A lone tryptophan, the only one in the chain, sits on a strand just past a cysteine-bearing loop in a Fur family transcriptional regulator from Marinobacter. That protein, or possibly one domain of it, is the target, and the binder is a nanobody. None of these binders has been made or assayed, so every structure and every effect on binding is a prediction.

The target reads: MDKLTANQRRVLEVLQQADAPLGAYAILKETGFRGATQVYRALDRLGDLGFVRKLESLNSFIACSDRGKASPAAFLICDQCGWIREFVDAREIAELQASLGQSDFQVVRAVVELHGICSSCAGRKTHAEKVSTSNRSRQV

The starting nanobody reads: EVKLVESGGGLVQPGGSLRLSCAASGSGFSFAIMGWYRQTPGKQRDLVADITSFGITNYGDSVKGRFTISRDNTKNTVYLQMNSLKPEDTAVYYCYGRKPLGGEYWGQGTQVTVSS

The predicted pose of the binder on its target:
């Protein structure tokens, strides 16, 4: 069982209680730390220990669902509302890594983030918006 | 615990206006979606309007052009400006919110009555 410092525990608690990924500035605000350096140091240690993961495409952090052991994880991210779902157990990712280990390349870290539109947001578009060919989804 | 608190409901004459507000208490974190549903007795809740944290709006067909939703992410507050109100708009209006990591929240509702 890993021992966490008070600062590391406070950051982890903030992320565990958040129903959202948080950037470092939001974590700073919620913890009340005097400076961002304390937040980044805690995030680095929590990441090394497998308690926290960075969502690279969002420049944000979440608490991992599987404490103490970093499992490869894929994330589904809705670009219209920011809804996020942790996707999958790690077996498919581990199989890819094992396949690459038979080559001259050793995988040490994998990041899988899939951006799209959740069913809730897809169901809200009007007929006119569905006909539009523009990624600027403002109107017909 | 996160709670959604509505305000601004009441009685208004047809053609009048009301502004509803809904503030999240107990959490400073942004919602992925905030919005409003309404319900008349014996019917399911119908979407009135919602707005994502990125400002993307969606409106029920019966309120397009008359209602405007907006939000203040720094206050976790959503607003519904209701213009040109009709008797058919009479309902209990519920604030709704969904967090990015799954949680769904409902307010207790505020009555809007449009009557002569």
């Amino acid at each position: 069982m890993d021992k966490l410092t008070a600062n590391q525990r406070r950051v982890l608690e903030v992320l565990q209680q958040a129903d959202a990924p948080l950037g470092a500035y939001a974590i700073l605000k919620e913890t009340g730390f005097r400076g961002a350096t304390q937040v980044y140091r805690a995030l680095d240690r929590l990441g090394d220990l497998g308690f926290v993961r960075k969502l690279e495409s969002l420049n944000s952090f979440i608490a991992c669902s599987d404490r103490g052991k970093a499992s490869p994880a894929a994330f589904l991210i809705c670009d219209q509302c920011g809804w996020i779902r942790e996707f999958v157990d790690a077996r498919e990712i581990a199989e890819l890594q094992a396949s690459l280990g038979q080559s001259d390349f050793q995988v040490v870290r994998a990041v899988v983030e899939l951006h799209g539109i959740c069913s809730s947001c897809a169901g809200r578009k009007t007929h006119a918006e569905k006909v539009s060919t523009s990624n600027r989804s403002r109107q017909v | 615990e996160v709670k959604l608190v509505e305000s601004g409901g009441g009685l208004v004459q047809p053609g009048g206006s009301l502004r509803l507000s809904c503030a999240a208490s107990g959490s400073g974190f942004s919602f992925a979606i905030m919005g409003w549903y309404r319900q008349t007795p014996g019917k399911q809740r119908d979407l009135v309007a919602d707005i994502t944290s990125f400002g993307i709006t969606n409106y029920g067909d019966s309120v397009k052009g008359r209602f405007t939703i907006s939000r203040d992410n720094t206050k976790n507050t959503v607003y519904l400006q209701m213009n040109s109100l009709k008797p058919e708009d009479t309902a209990v209006y519920y604030c709704y919110g969904r967090k990015p990591l799954g949680g769904e929240y409902w307010g207790q509702g505020t009555q809007v009555t449009v009557s002569s």

Numbering is sequential along each chain and follows no antibody scheme. At the outset, the binder's CDR1 lies against target Ala18, Leu22, Glu30 and Cys81. CDR2 covers the target's Asp79 to Cys81 loop and reaches Arg124, while CDR3 spans Asp19 to Pro21 and the strand carrying Trp83 and Ile84. Each step makes substitutions in the baseline, the best binder so far, and is judged against it.

What does Phe29Met + Ile56Gln do to the starting design? It ranks worse. In the baseline, Phe29 of CDR1 rests on target Ala18, Leu22 and Glu30, and Ile56 of CDR2 on target Gln80. The variant trades a ring for a flexible chain and a hydrocarbon for an amide. It cannot be placed on the target with confidence, so there are no new contacts to show which substitution matters.

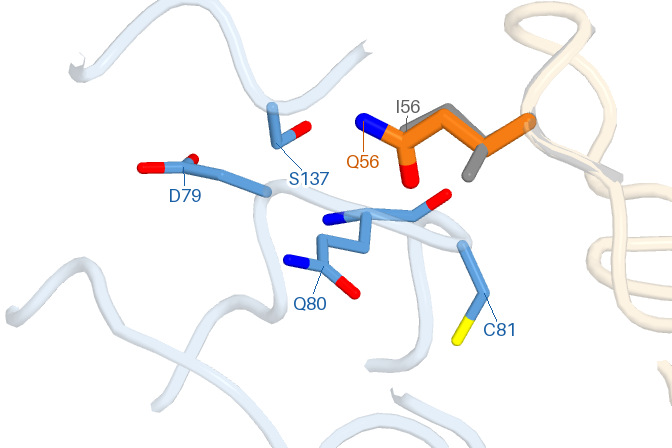
Ile56Gln near target Asp79, Gln80 and Cys81, with the variant laid onto the earlier pose, the old side chain gray, the new one orange and target residues blue. Here and below, any dashes link polar atoms that lie close in one sampled model; the discussion ignores those that don't recur across predictions.

How about Ala32Ser + Thr52Asp? The ranking hardly moves, and the baseline stays. Ala32 of CDR1 leans on target Cys81, which serine only grazes. Thr52 of CDR2 touches Gln80 and Cys81 and hydrogen-bonds to the Gln80 backbone, whereas aspartate merely brushes Arg124. The binder shifts, loosening the contacts of Phe29 and Phe54 but bringing Asn58 to target Gly123 and Leu101 to target Ile62. The gains may offset the losses.

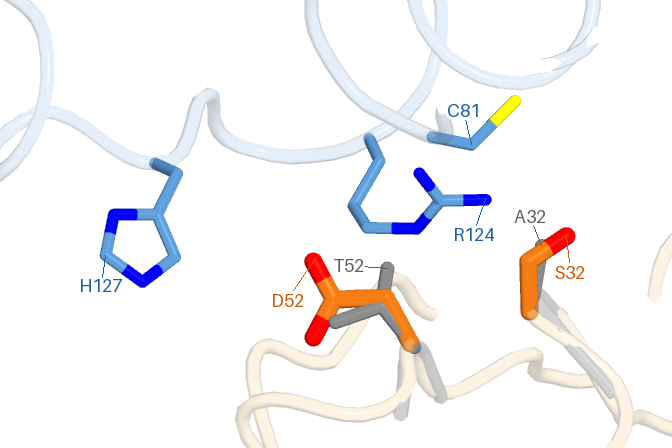
Thr52Asp and Ala32Ser with target Cys81, Arg124 and His127, the old binder laid onto the new pose.

Can the interface take Asp50Ser + Leu101Gln? The pair is predicted to weaken binding. Asp50 of CDR2 forms a salt bridge with target Arg124, which neutral serine cannot reproduce. Leu101 of CDR3 nestles against target Asp19, Ala20, Pro21 and Ile84, with a backbone hydrogen bond to Asp19, and polar glutamine seems a poor match for that largely nonpolar patch. No reliable pose emerges, and either loss could be responsible.

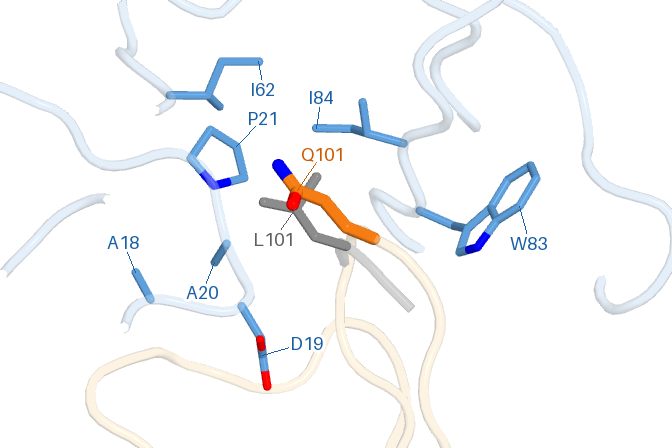
Leu101Gln among target Asp19, Ala20, Pro21, Ile62 and Ile84, the variant laid onto the earlier pose.

What happens with Ala32Ile alone? It ranks better and becomes the baseline. Alanine reaches only target Cys81, while isoleucine extends across Cys81, Gly82 and Trp83. The larger hydrophobic side chain probably covers surface that a methyl group leaves open. The gain comes even though binder Phe29 loses target Ala18 and binder Arg98 loses Trp83.

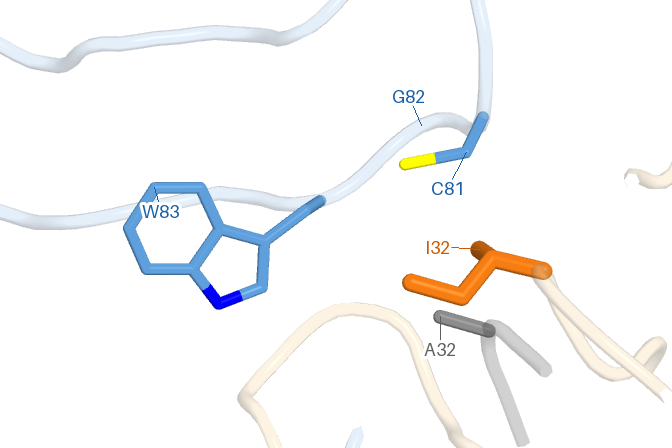
Ala32Ile beside target Cys81, Gly82 and Trp83.

Where does Ile56Ala + Arg98Lys lead? This variant is superior by the score, and both substitutions are carried forward. Position 56 exchanges its contact with target Gln80 for one with Arg124. In CDR3, Arg98 only skims target Ser120, and lysine only skims Trp83. Binder Gly103 gains a backbone hydrogen bond to target Asp19, while Thr52 and Tyr105 lose their hydrogen bonds to Gln80 and Asp19. A smaller residue at 56 may let CDR2 settle toward Arg124, but these mixed changes offer no clear explanation.

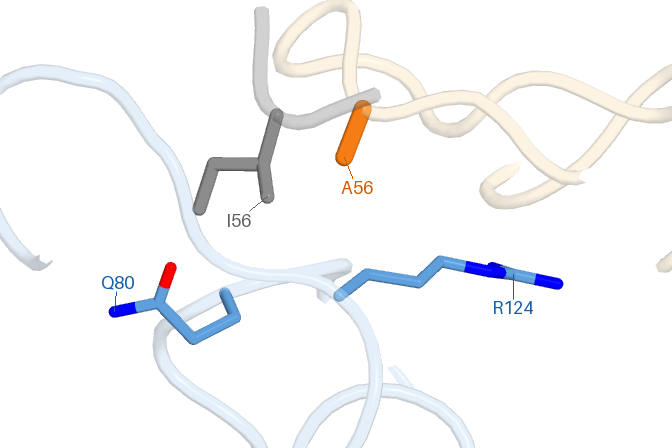
Ile56Ala with target Gln80 and Arg124.

What comes of Leu101Trp? It ranks far worse. Leucine now fits against target Asp19, Ala20, Ile62 and Ile84 and keeps its backbone bond to Asp19. With tryptophan, the binder has no trustworthy placement. Both residues are hydrophobic, so the likely trouble is shape: a broad, rigid indole may not fit where leucine does.

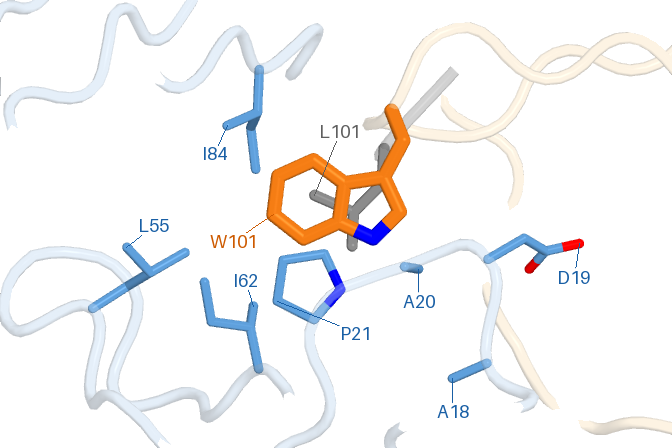
Leu101Trp among target Asp19, Ala20, Pro21, Leu55, Ile62 and Ile84.

How does Phe29Ser + Pro100Tyr fare? It is expected to hurt binding considerably. Phe29 touches target Leu22, and serine finds no lasting partner. Pro100 of CDR3 sits on target Ala20 and Pro21, its backbone hydrogen-bonded to that of Ile84. Tyrosine keeps that bond and Ala20, but swaps Pro21 for Gly82. As the binder moves, Lys98 gains target Trp83 and Ser120, while CDR2 loses contacts with Asp79, Cys81 and Arg124. Proline's rigidity may help hold CDR3 in shape, though this pair cannot establish that.

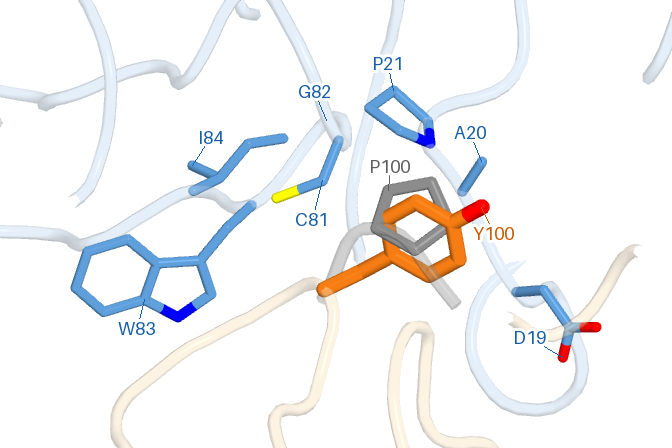
Pro100Tyr with target Ala20, Pro21, Gly82, Trp83 and Ile84.

And Phe29Ile + Leu101Gly? The result is far inferior by the score, with no dependable pose. Isoleucine replaces the ring that meets target Leu22. Glycine removes the side chain that meets Ala20, Ile62 and Ile84, and makes the loop more flexible. Although Phe29Ile shares the suspicion, polar, bulky and minimal replacements for Leu101 have now all appeared in poorer designs, which suggests a spot suited to leucine.

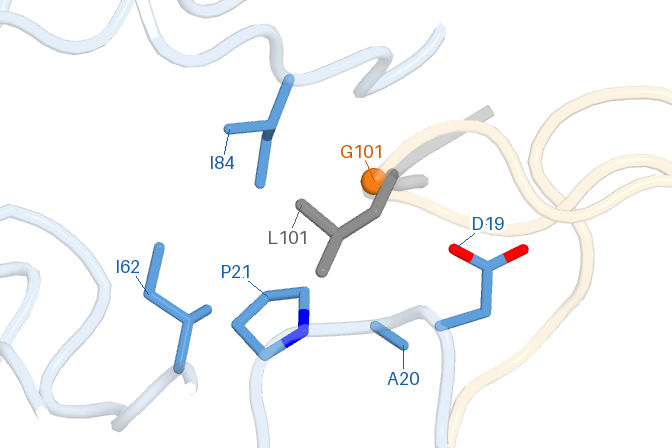
Leu101Gly with target Asp19, Ala20, Pro21, Ile62 and Ile84, the variant laid onto the earlier pose.

What is the effect of Phe54Asn + Tyr105Lys? The design ranks worse. Phe54 of CDR2 lies across target Asp79, Gln80 and Cys81; asparagine keeps only Gln80, adding a hydrogen bond to its backbone. Tyr105 of CDR3 is in slight contact with target Gln17 to Asp19, and lysine holds on to nothing. The pose changes, giving binder Lys99 a salt bridge to Asp19, among other gains, but separating Phe29 from Leu22, Thr52 from Cys81 and Pro100 from Pro21. The new polar bonds apparently do not make up for what is lost.

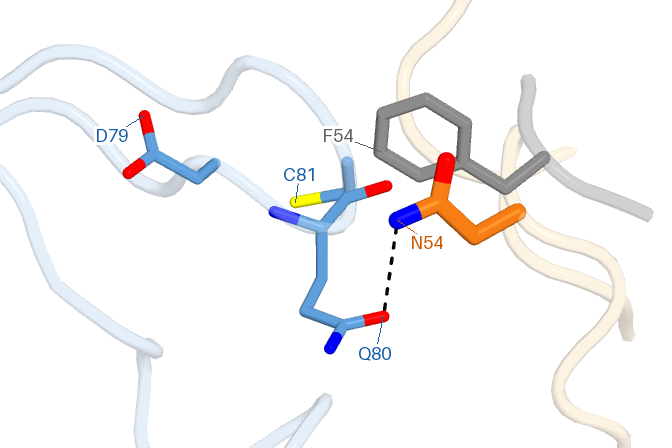
Phe54Asn beside target Asp79, Gln80 and Cys81.

What follows from Ile33Val + Phe54Lys + Thr57Asp? The trio is predicted to strengthen binding and becomes the baseline. Position 33 of CDR1 is marginal with either residue. Lys54 gives up the ring's packing for a hydrogen bond to the backbone of target Asp79. Thr57 of CDR2 scarcely reaches target Arg124, but Asp57 lies against Lys130, forms a salt bridge with it and makes a backbone hydrogen bond with Lys125. Binder Lys98 also settles onto Trp83. An acid suits this basic stretch of the target, though its share of the gain cannot be separated from the others.

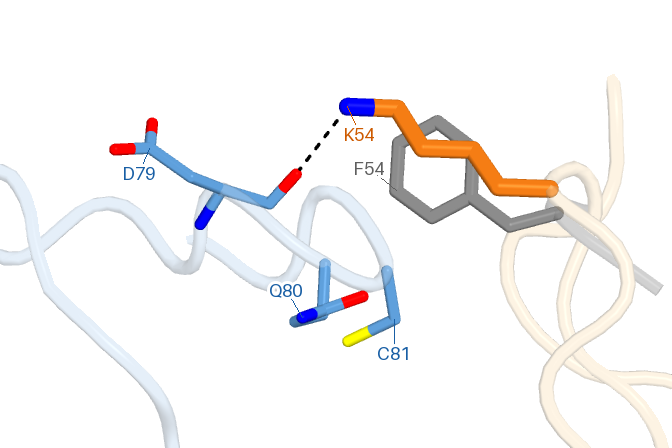
Phe54Lys beside target Asp79, Gln80 and Cys81.

How does the design respond to Phe29Ile + Ala56Asp? It ranks much worse. In this baseline Phe29 rests on target Ala18, Leu22 and Glu30, and Ala56 is tucked against Arg124 and Thr126. Neither replacement keeps a stable contact. Binder Asn58 gains Arg124, and Pro100 loses Pro21. A nearby arginine does not guarantee an acid a salt bridge, and position 56 may simply favor a small nonpolar group, although Ile29 could also be at fault.

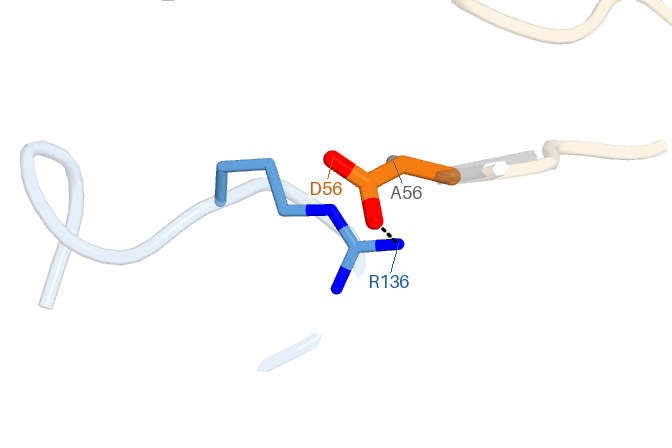
Ala56Asp with target Arg136, the old binder laid onto the new pose.

What about Asn58Arg + Lys98Arg + Tyr105Leu? Together they are expected to hurt binding. Asn58 of CDR2 lightly touches target Gly123 and Arg124; arginine presses against Arg124, putting positive charges close together. Position 98 slips from target Trp83 to a faint contact with Ser120. Leucine, lacking a hydroxyl, loses the hydrogen bond that Tyr105 again makes to target Asp19. Each is a plausible cost, and new contacts elsewhere, including a salt bridge from binder Lys99 to Asp19, do not appear to compensate.

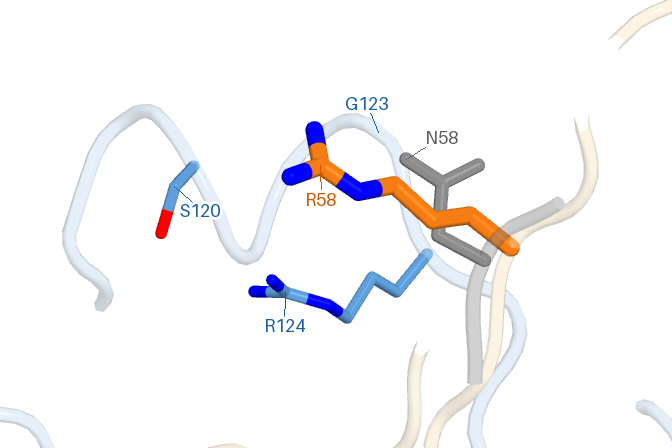
Asn58Arg with target Ser120, Gly123 and Arg124.

What does Phe29Ser + Gly103Arg bring? It ranks better, and the baseline takes both substitutions. Serine gives up target Ala18, Leu22 and Glu30 and only brushes Asp19 and Ala20. Gly103 of CDR3 hardly meets Asp19, whereas arginine forms a salt bridge with it, a likely source of the gain. Binder Val33 and Asn58 also close on Arg124, while Pro100 loses Pro21. The ring at 29 is therefore dispensable here, which hints that Pro100Tyr was the costlier half of the earlier pair containing Phe29Ser.

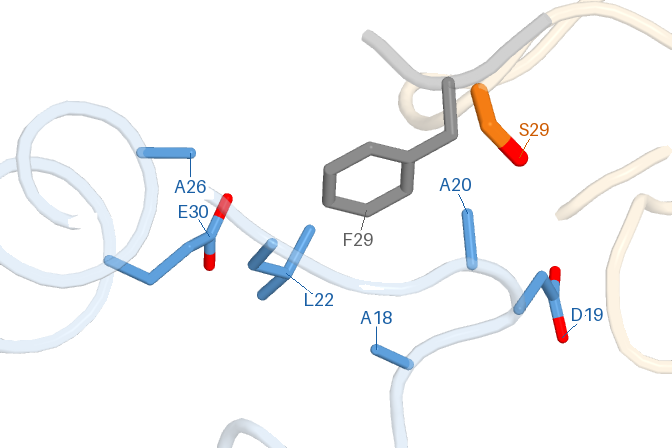
Phe29Ser with target Ala18, Asp19, Ala20, Leu22 and Glu30.

How does Ile32Phe + Asp50Ser + Tyr105Arg compare? It is far inferior by the score. The baseline has Ile32 on target Cys81, Gly82 and Trp83, Asp50 paired with Arg124, and Tyr105 hydrogen-bonded to Asp19. The variant alters all of these and yields no credible pose. Phenylalanine may be too large, and serine cannot supply the negative charge, but no single cause can be picked out.

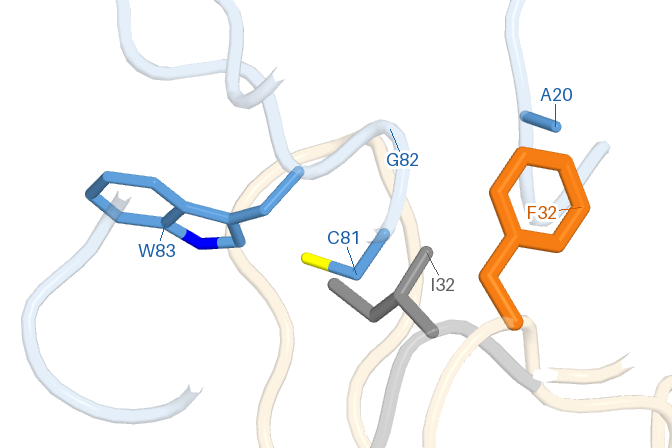
Ile32Phe with target Ala20, Cys81, Gly82 and Trp83.

What results from Gly102Asn + Tyr105Glu? The pair is predicted to weaken binding sharply. Gly102 of CDR3 just grazes target Trp83, and asparagine hydrogen-bonds to it. Glutamate, however, loses the tyrosine's bond to target Asp19 and finds no steady contact, even as binder Lys99 forms a salt bridge with Asp19. An added acid may be unwelcome near that aspartate, or the loop may need glycine's flexibility.

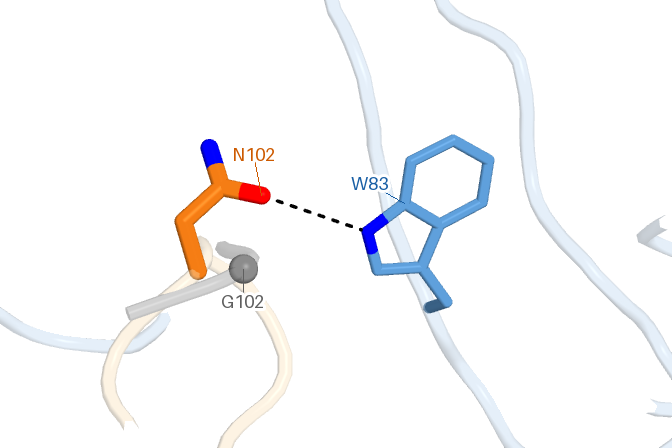
Gly102Asn beside target Trp83.

The best design overall carries Phe29Ser + Ala32Ile + Ile33Val + Phe54Lys + Ile56Ala + Thr57Asp + Arg98Lys + Gly103Arg. It ranks far better than the start, and its predicted interface is moderately confident.

Its sequence is: EVKLVESGGGLVQPGGSLRLSCAASGSGSSFIVMGWYRQTPGKQRDLVADITSKGADNYGDSVKGRFTISRDNTKNTVYLQMNSLKPEDTAVYYCYGKKPLGREYWGQGTQVTVSS

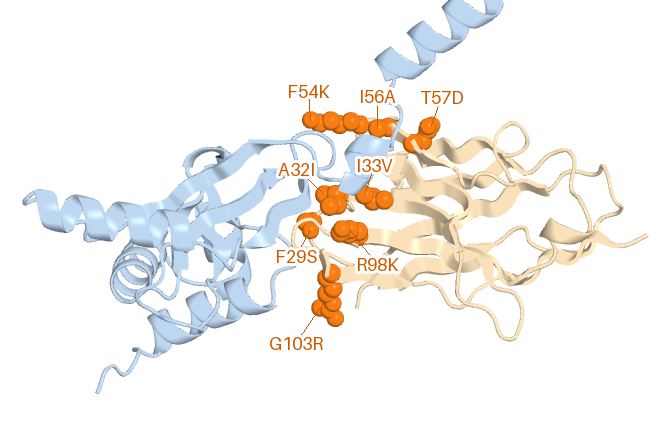
The whole final complex, with the target pale blue, the binder pale orange and the side chains that differ from the start as orange spheres.

For this target, the predictions favor nonpolar side chains of moderate size, flanked by complementary charges. The clearest evidence, from single substitutions, is for binder Ile32 over target Cys81 to Trp83 and binder Leu101 against target Ala20, Pro21, Ile62 and Ile84. Beside them, Pro100 and Leu101 make backbone bonds to Ile84 and Asp19, and Lys98 rests on Trp83. The target's basic stretch suits binder Asp50 opposite Arg124 and Asp57 opposite Lys130, with a small Ala56 close by. Its acidic Asp19 suits binder Arg103 and the hydroxyl of Tyr105. Positions 29 and 54 can do without their aromatic rings.

The predictions disfavor tryptophan at binder position 101. Less certainly, since these changes come only in combination, they also argue against glycine or glutamine there, a bulky ring at 32 or 100, a larger polar residue at 56, a positive charge at 58 facing Arg124, and the loss of Asp50 or Tyr105.